Mutating an antibody Fv against SecD

The target is the preprotein translocase subunit SecD from Klebsiella pneumoniae.

Target sequence: MEVDMDTALGKLQEQNIDSLRSELRDKGIPYATVRKEDNYGLSIVFRDSAARDQAISYLSPRHRDLVISSQGDNSLKAVMTDERLKEAREYAGSAEH

Starting Fv, with heavy (H:) and light (L:) chains each numbered sequentially: VH: EVQLQQSGAELVRPGALVKLSCKASGFTITYVLIHWVKQRPEQGLELIGWIRAKRGKIIYDPKFQDKASITADTSSNTAYLQLSSLTSEDTAVYYCAREQDNALFYWGQGTTLTVSS VL: DIKMTQSPSSMSASLGESVTITCKASRDIGKYLSWYQQKPWKSPKTLIYYANILNDGVPSRFSGSGSGQDYSLTISSLESDDTATYYCLQFYTYPYTFGSGTKLELK

The predicted pose of the binder on its target:
């Protein structure tokens, strides 16, 4: 039985989503919703672009395993770095052997 | 599947202490906020407080600050509500709920507490 | 504390009609308002969050609107399954507060 890579990375995606939700809530940065995106990424819709920019400035240094950038008018996109994805895949693969 | 499974109904005497549990499955309570909600038929829904287990932050509605104690055990993935010095005003259904996107998205089934002399 | 004034407290309506339930906040709550449906002996279900975003799996006949202090839930084309008590909740500032509820009964 091999480890299901999609399941393992999907759980990391869910944990990142939950973590960012709680951090924004704790800091008081107003956001509307967080959504799953491709490549185990996420997006966050904000009330306005000022809140979005505040969130990027706050979250980026706290999440060096994520690449966080502007998306559209009032959103940000966050994806794991290539290095972090490689580490996650290697960990899941080594459990198979 | 996200679920919150609460402990069973309680019948207790005035002045007693009770500890209600809320076990999570399908997610880890460490990364989310868990709220406790009181419901009495005539009084509707009242938020008691919430816990963020990762940093151990707990916030109470002032009305419940001397009544309730909220804790979490991340190793068992369970949140707890302890109620002390029970009176008939504490007779209610108690819910735990997971916060998501500025709302209470996932609710436990509720625990009925009856305080009877 | 933010007071949520929910109205009406109860109402009766016929199958297929549309109804509107309102919540008025004592202060601007920035669309941090959610709507819940509760049936007897059941826990609440989340219908709508952030004033107007429909929760997954909720029928599209439910809709939310509002901003600032004034919010509403509209249920179009009522079905028998819609018999329930409806609550709003503001999530803008602590302590978070519910409306007093609206009991909807079908004629």

All structures and outcomes here come from computation, with nothing measured in an assay.

The starting design is the first reference, and the first candidate makes the mutation H:Y31S in CDR-H1, where the tyrosine rests against target Q15. The predicted verdict is a large loss. No reliable binding pose emerges, perhaps because serine is too small to cover the helix surface as the ring does.

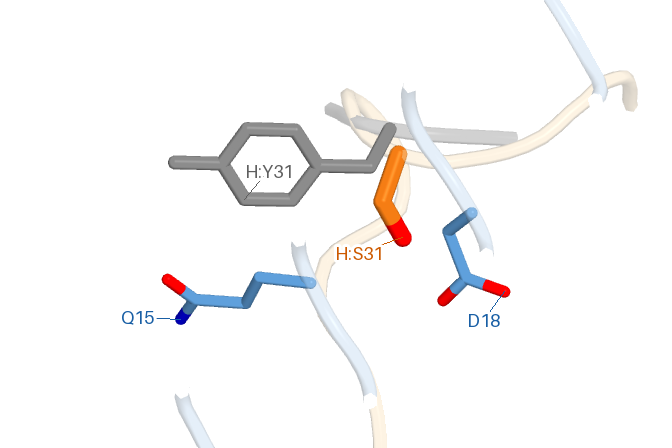
H:Y31S overlaid on the reference pose, with the old side chain gray, the new one orange, and target Q15 and D18 blue. Throughout, dashed lines are the polar contacts of just the one model drawn; the description keeps to bonds found in a majority of the models.

The next candidate pairs L:G30S in CDR-L1 with L:F91L in CDR-L3. The glycine only grazes target R47, and the phenylalanine target R25. The predicted effect on binding, judged against the reference, is a large reduction. The complex cannot be placed with confidence, and these marginal contacts do not explain why or show which mutation is responsible.

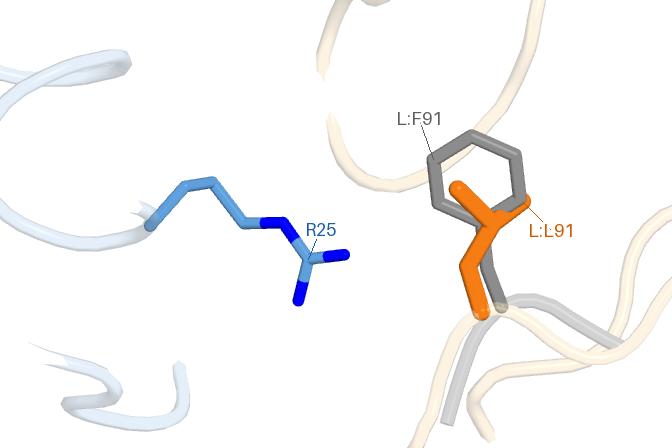
L:F91L beside target R25.

H:Y31R replaces the tyrosine that lies on target Q15 with a long, positive side chain. With it in place, the binder is predicted to fall far short of the reference. Again the pose is uncertain. Since both serine and arginine fare badly, the site may need a flat ring more than mere size.

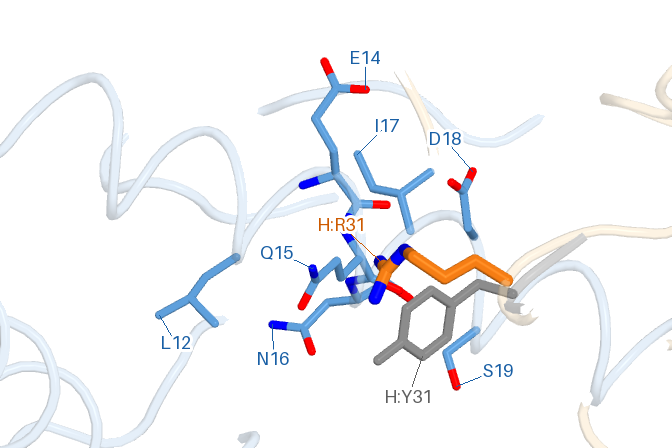
H:Y31R overlaid on the reference pose, near target Q15, D18 and S19.

H:R98K alters a CDR-H3 arginine that forms a salt bridge with target D18 while sitting near the like charge of target R21. The computed verdict is a gain, and this candidate becomes the reference. Lysine keeps both relationships, while H:Y31 adds packing on target S19 and H:D101 adds a backbone hydrogen bond to target Y31. The smaller charged group may let the neighboring loops settle more closely.

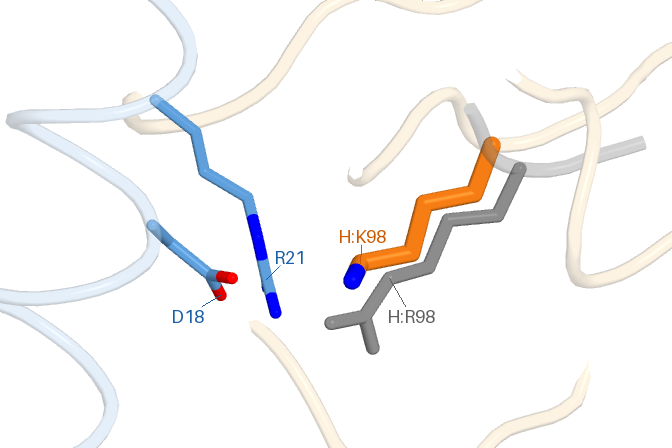
H:R98K with target D18 and R21.

H:D101L changes a CDR-H3 aspartate that pairs with target R21 and hydrogen bonds to target T33, to the backbone of target V34 and, through its own backbone, to target Y31. The expected effect on binding is a sharp reduction, and no dependable pose is found. Leucine is similar in shape but lacks the carboxylate, so the polar network is probably what matters.

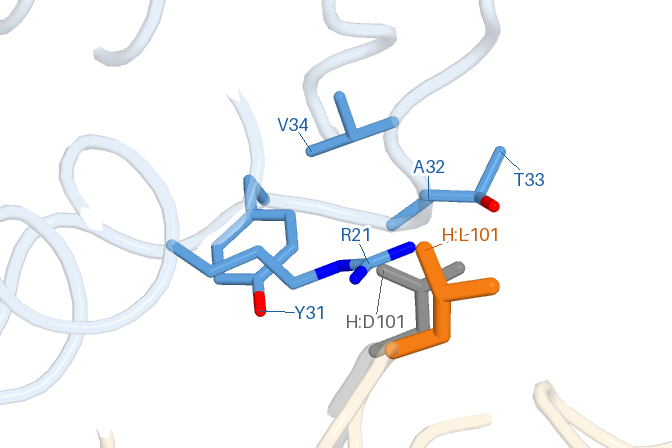
H:D101L overlaid on the reference pose, among target R21, Y31, T33 and V34.

L:Y50A trims a CDR-L2 tyrosine that lies against target A32. With alanine there, the binder is predicted to underperform the reference badly. Its placement becomes uncertain, plausibly because one methyl group cannot fill the space between the loop and so small a target residue.

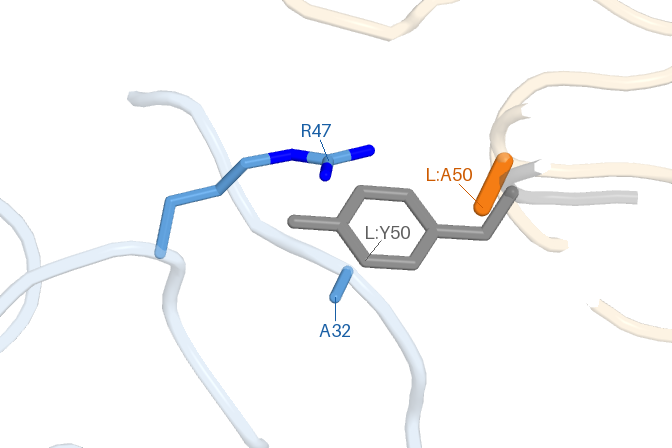
L:Y50A near target A32 and R47.

L:I53Y, in the same loop, replaces an isoleucine that has no consistent target contact in the reference. The predicted verdict is a gain, and the mutation joins H:R98K in the new reference. The tyrosine packs against target T33, although H:N102 loses a hydrogen bond to the backbone of target A32. The longer side chain seems to reach a strand that isoleucine cannot hold steadily.

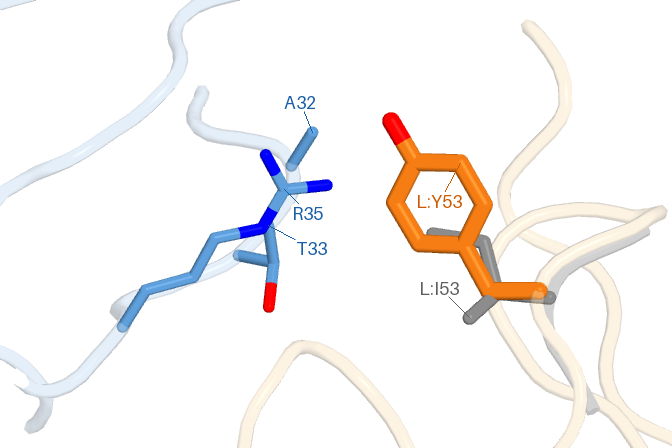
L:I53Y with target A32, T33 and R35.

H:L33M and L:G30W come together. The CDR-H1 leucine touches target S22, and the glycine skims target R47. The modelled effect on binding is an improvement, so both are carried forward into the reference. Methionine lies across target S22, R25 and D26, and tryptophan covers target R47, which L:Y32 stops packing against. H:W50 also gains contact with target R25. A flexible chain can follow a helix surface and an indole suits arginine, but either mutation or both could supply the benefit.

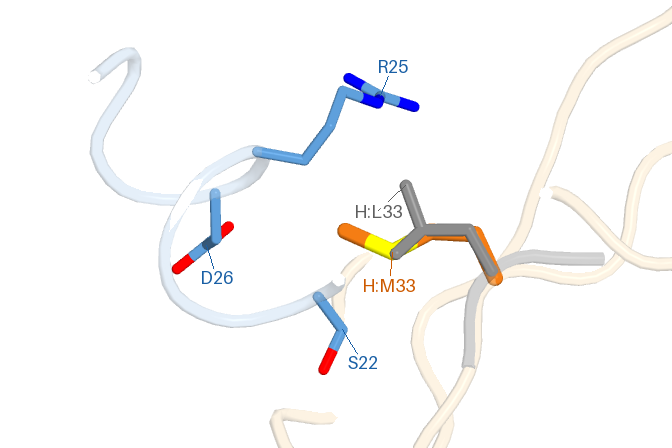
H:L33M with target S22, R25 and D26.

Another pair combines H:E99F with L:Y53M. The CDR-H3 glutamate forms a salt bridge with target R25, and the tyrosine now covers target A32 and T33. With both mutations, the binder is expected to trail the reference by far. Phenylalanine still touches target R25 but cannot balance its charge, methionine scarcely reaches the strand, and H:W50, H:R52 and H:D101 lose contacts. Both sites may contribute to the drop.

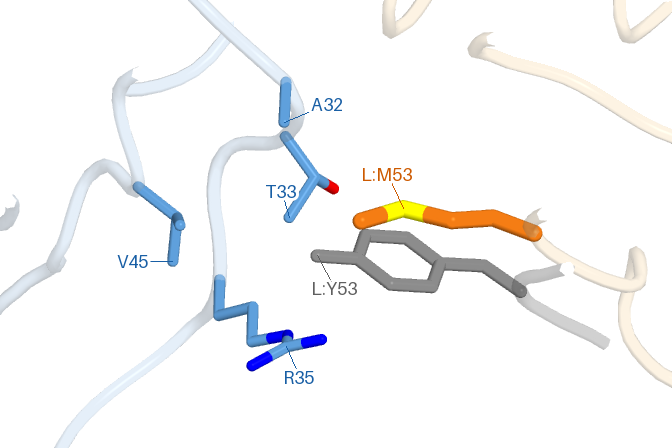
L:Y53M near target A32, T33, R35 and V45.

H:F27W enlarges a CDR-H1 phenylalanine that only brushes target D18. The computed verdict is a loss. Tryptophan makes no lasting target contact, so the interface offers little explanation; the larger ring may disturb the loop itself.

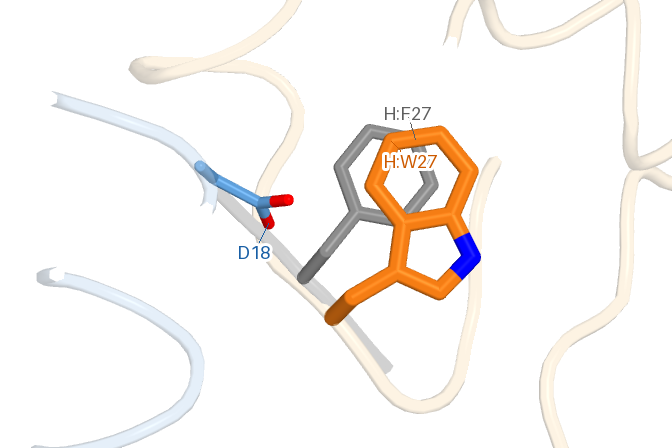
H:F27W near target D18.

H:R52N is combined with H:N102L. The CDR-H2 arginine lies on target S22 and forms a salt bridge with target D26, while the CDR-H3 asparagine touches target Y31 and hydrogen bonds to its backbone. The predicted effect on binding is a large reduction. H:N52 hardly reaches the helix, and H:L102 keeps only the packing. H:R55 moves against target D26, but H:Y31 and H:M33 let go of target S22. Packing apparently cannot replace the lost polar bonds.

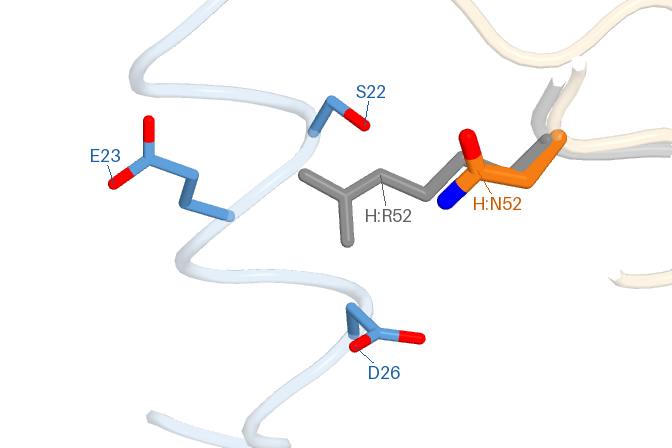
H:R52N with target S22, E23 and D26.

H:Y31F and L:Y50F each remove a hydroxyl, the first from the ring on target Q15 and S19, the second from the ring on target A32. With both in place, the binder is predicted to roughly match the reference, which stays unchanged. The phenylalanines preserve the same contacts. Together with the earlier substitutions at these sites, this suggests that the rings do the work.

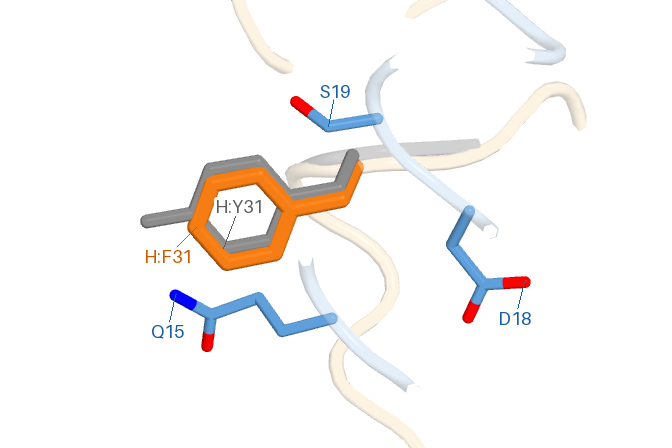
H:Y31F with target Q15, D18 and S19.

H:D101E lengthens the acid that links target R21 to target Y31, T33 and V34. The predicted verdict is neutral, and the reference keeps aspartate. Glutamate reproduces the network, while nearby contacts shift both ways: H:N102 gains hydrogen bonds, for example, as H:W50 and H:E99 lose packing on target R25. The carboxylate appears to matter more than its exact reach.

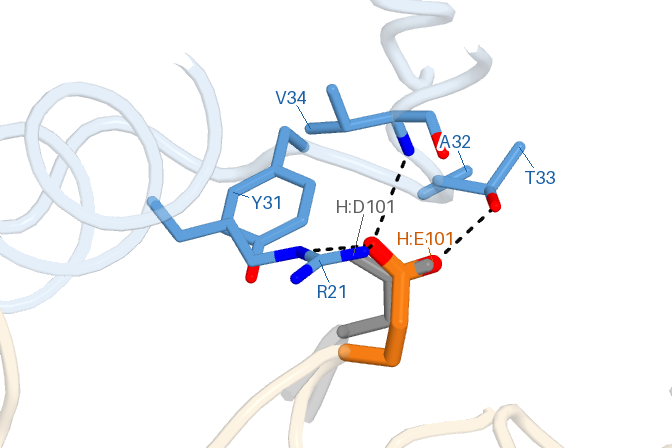
H:D101E among target R21, Y31, T33 and V34.

L:Y32F and L:Y50M alter two tyrosines, the first hydrogen bonded to the backbone of target Y31 and the second resting on target A32. The computed effect on binding is a reduction. L:F32 trades its bond for contact with target P30, and L:M50 still meets target A32. H:Q100 gains a hydrogen bond to target R21, but H:W50 and L:W30 lose their packing. The missing L:Y32 hydroxyl is a plausible cause, though it is not tested alone.

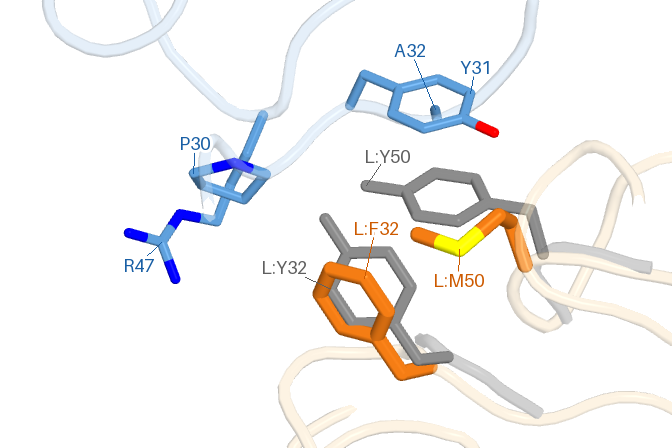
L:Y32F and L:Y50M with target P30, Y31, A32 and R47.

L:Y32E puts an acid in place of that same CDR-L1 hydrogen bond donor. With glutamate there, the binder is predicted to be far weaker than the reference. A new salt bridge forms with target R25, but the backbone bond disappears, and H:W50, H:E99 and L:Y96 all stop packing on that arginine. The added charge seems to disrupt a site that is already well served.

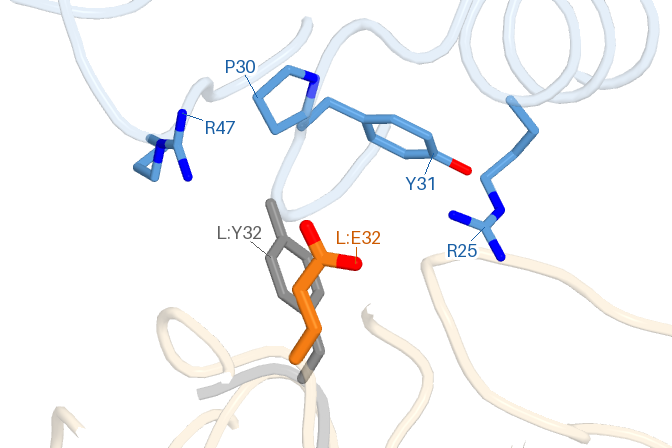
L:Y32E near target R25, P30, Y31 and R47.

H:R52P and H:N102D replace the arginine paired with target D26 and the asparagine bonded to the backbone of target Y31. The modelled verdict is a large loss, with no trustworthy pose. Proline removes the charge and may distort the loop, while aspartate lacks the amide's hydrogen bond donor; their shares cannot be separated.

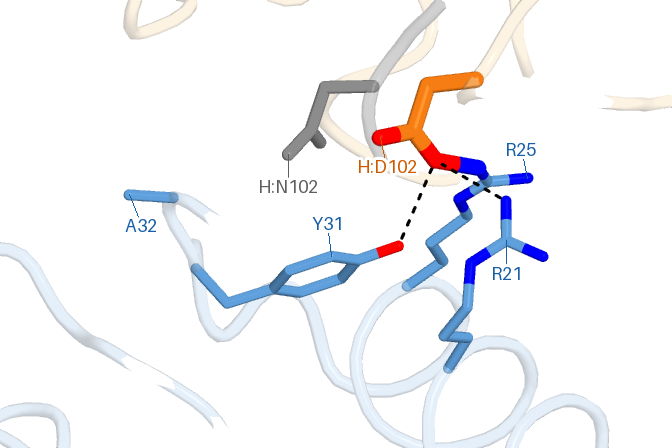
H:N102D with target R21, R25, Y31 and A32.

L:F91Y adds a hydroxyl to the ring at the edge of target R25. The expected effect on binding is a steep reduction, and the complex has no well-defined arrangement. So slight a contact does not account for this. The ring may occupy a tight space within the Fv, which would also fit the earlier candidate containing L:F91L.

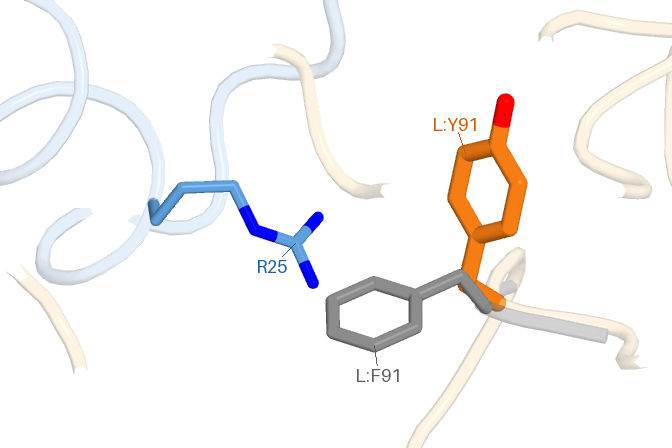
L:F91Y beside target R25.

H:M33D and L:W30S shorten the methionine spanning target S22, R25 and D26 and the tryptophan on target R47. With these in place, the binder is predicted to lag far behind the reference. Aspartate forms a salt bridge with target R25 but gives up the broad packing, and serine only grazes target R47. H:R52 now sits near the like charge of target R25, and H:Y31 and H:D101 lose backbone hydrogen bonds. Once more, an extra ion pair seems a poor exchange for close fit.

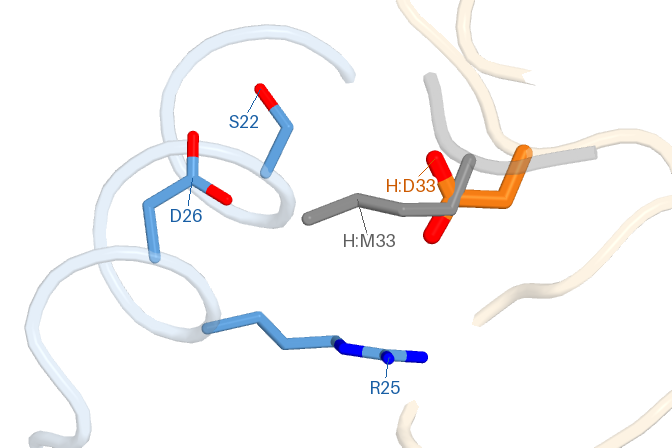
H:M33D with target S22, R25 and D26.

The best design overall carries H:L33M, H:R98K, L:G30W and L:I53Y. It has a confidently modelled interface and is predicted to bind far better than the start.

Final sequence: VH: EVQLQQSGAELVRPGALVKLSCKASGFTITYVMIHWVKQRPEQGLELIGWIRAKRGKIIYDPKFQDKASITADTSSNTAYLQLSSLTSEDTAVYYCAKEQDNALFYWGQGTTLTVSS VL: DIKMTQSPSSMSASLGESVTITCKASRDIWKYLSWYQQKPWKSPKTLIYYANYLNDGVPSRFSGSGSGQDYSLTISSLESDDTATYYCLQFYTYPYTFGSGTKLELK

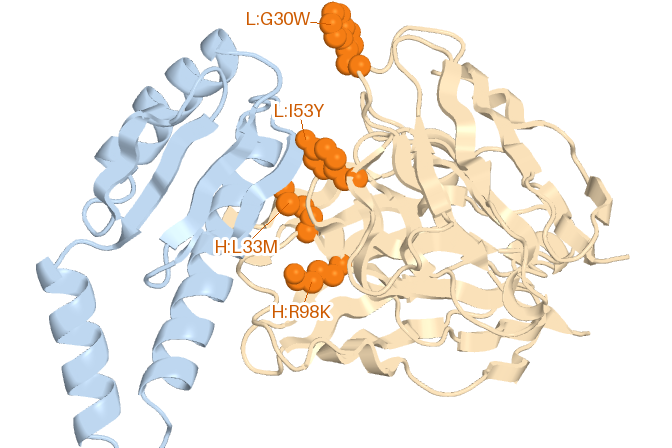
The final complex, with the target pale blue, the binder pale orange and side chains that differ from the start as orange spheres.

Along the target's helix, the predictions favor matched charges: lysine at H:98 for target D18, either acid at H:101 for target R21, glutamate at H:99 for target R25, and arginine at H:52 for target D26. The last two preferences rest on paired mutations. They also favor an aromatic ring at H:31, against target Q15 and S19.

On the adjoining strand and loops, the predictions favor tyrosine or phenylalanine at L:50 and tyrosine at L:53 to cover target A32 and T33, with L:Y32 and H:N102 kept to hydrogen bond to the backbone of target Y31. Tryptophan at L:30, over target R47, is favored jointly with methionine at H:33 on the helix. They argue against shrinking the contact rings, swapping the CDR-H3 acids for hydrophobic residues, crowding more acids around target R25, or altering H:F27 and L:F91, which seem to matter despite hardly meeting the target.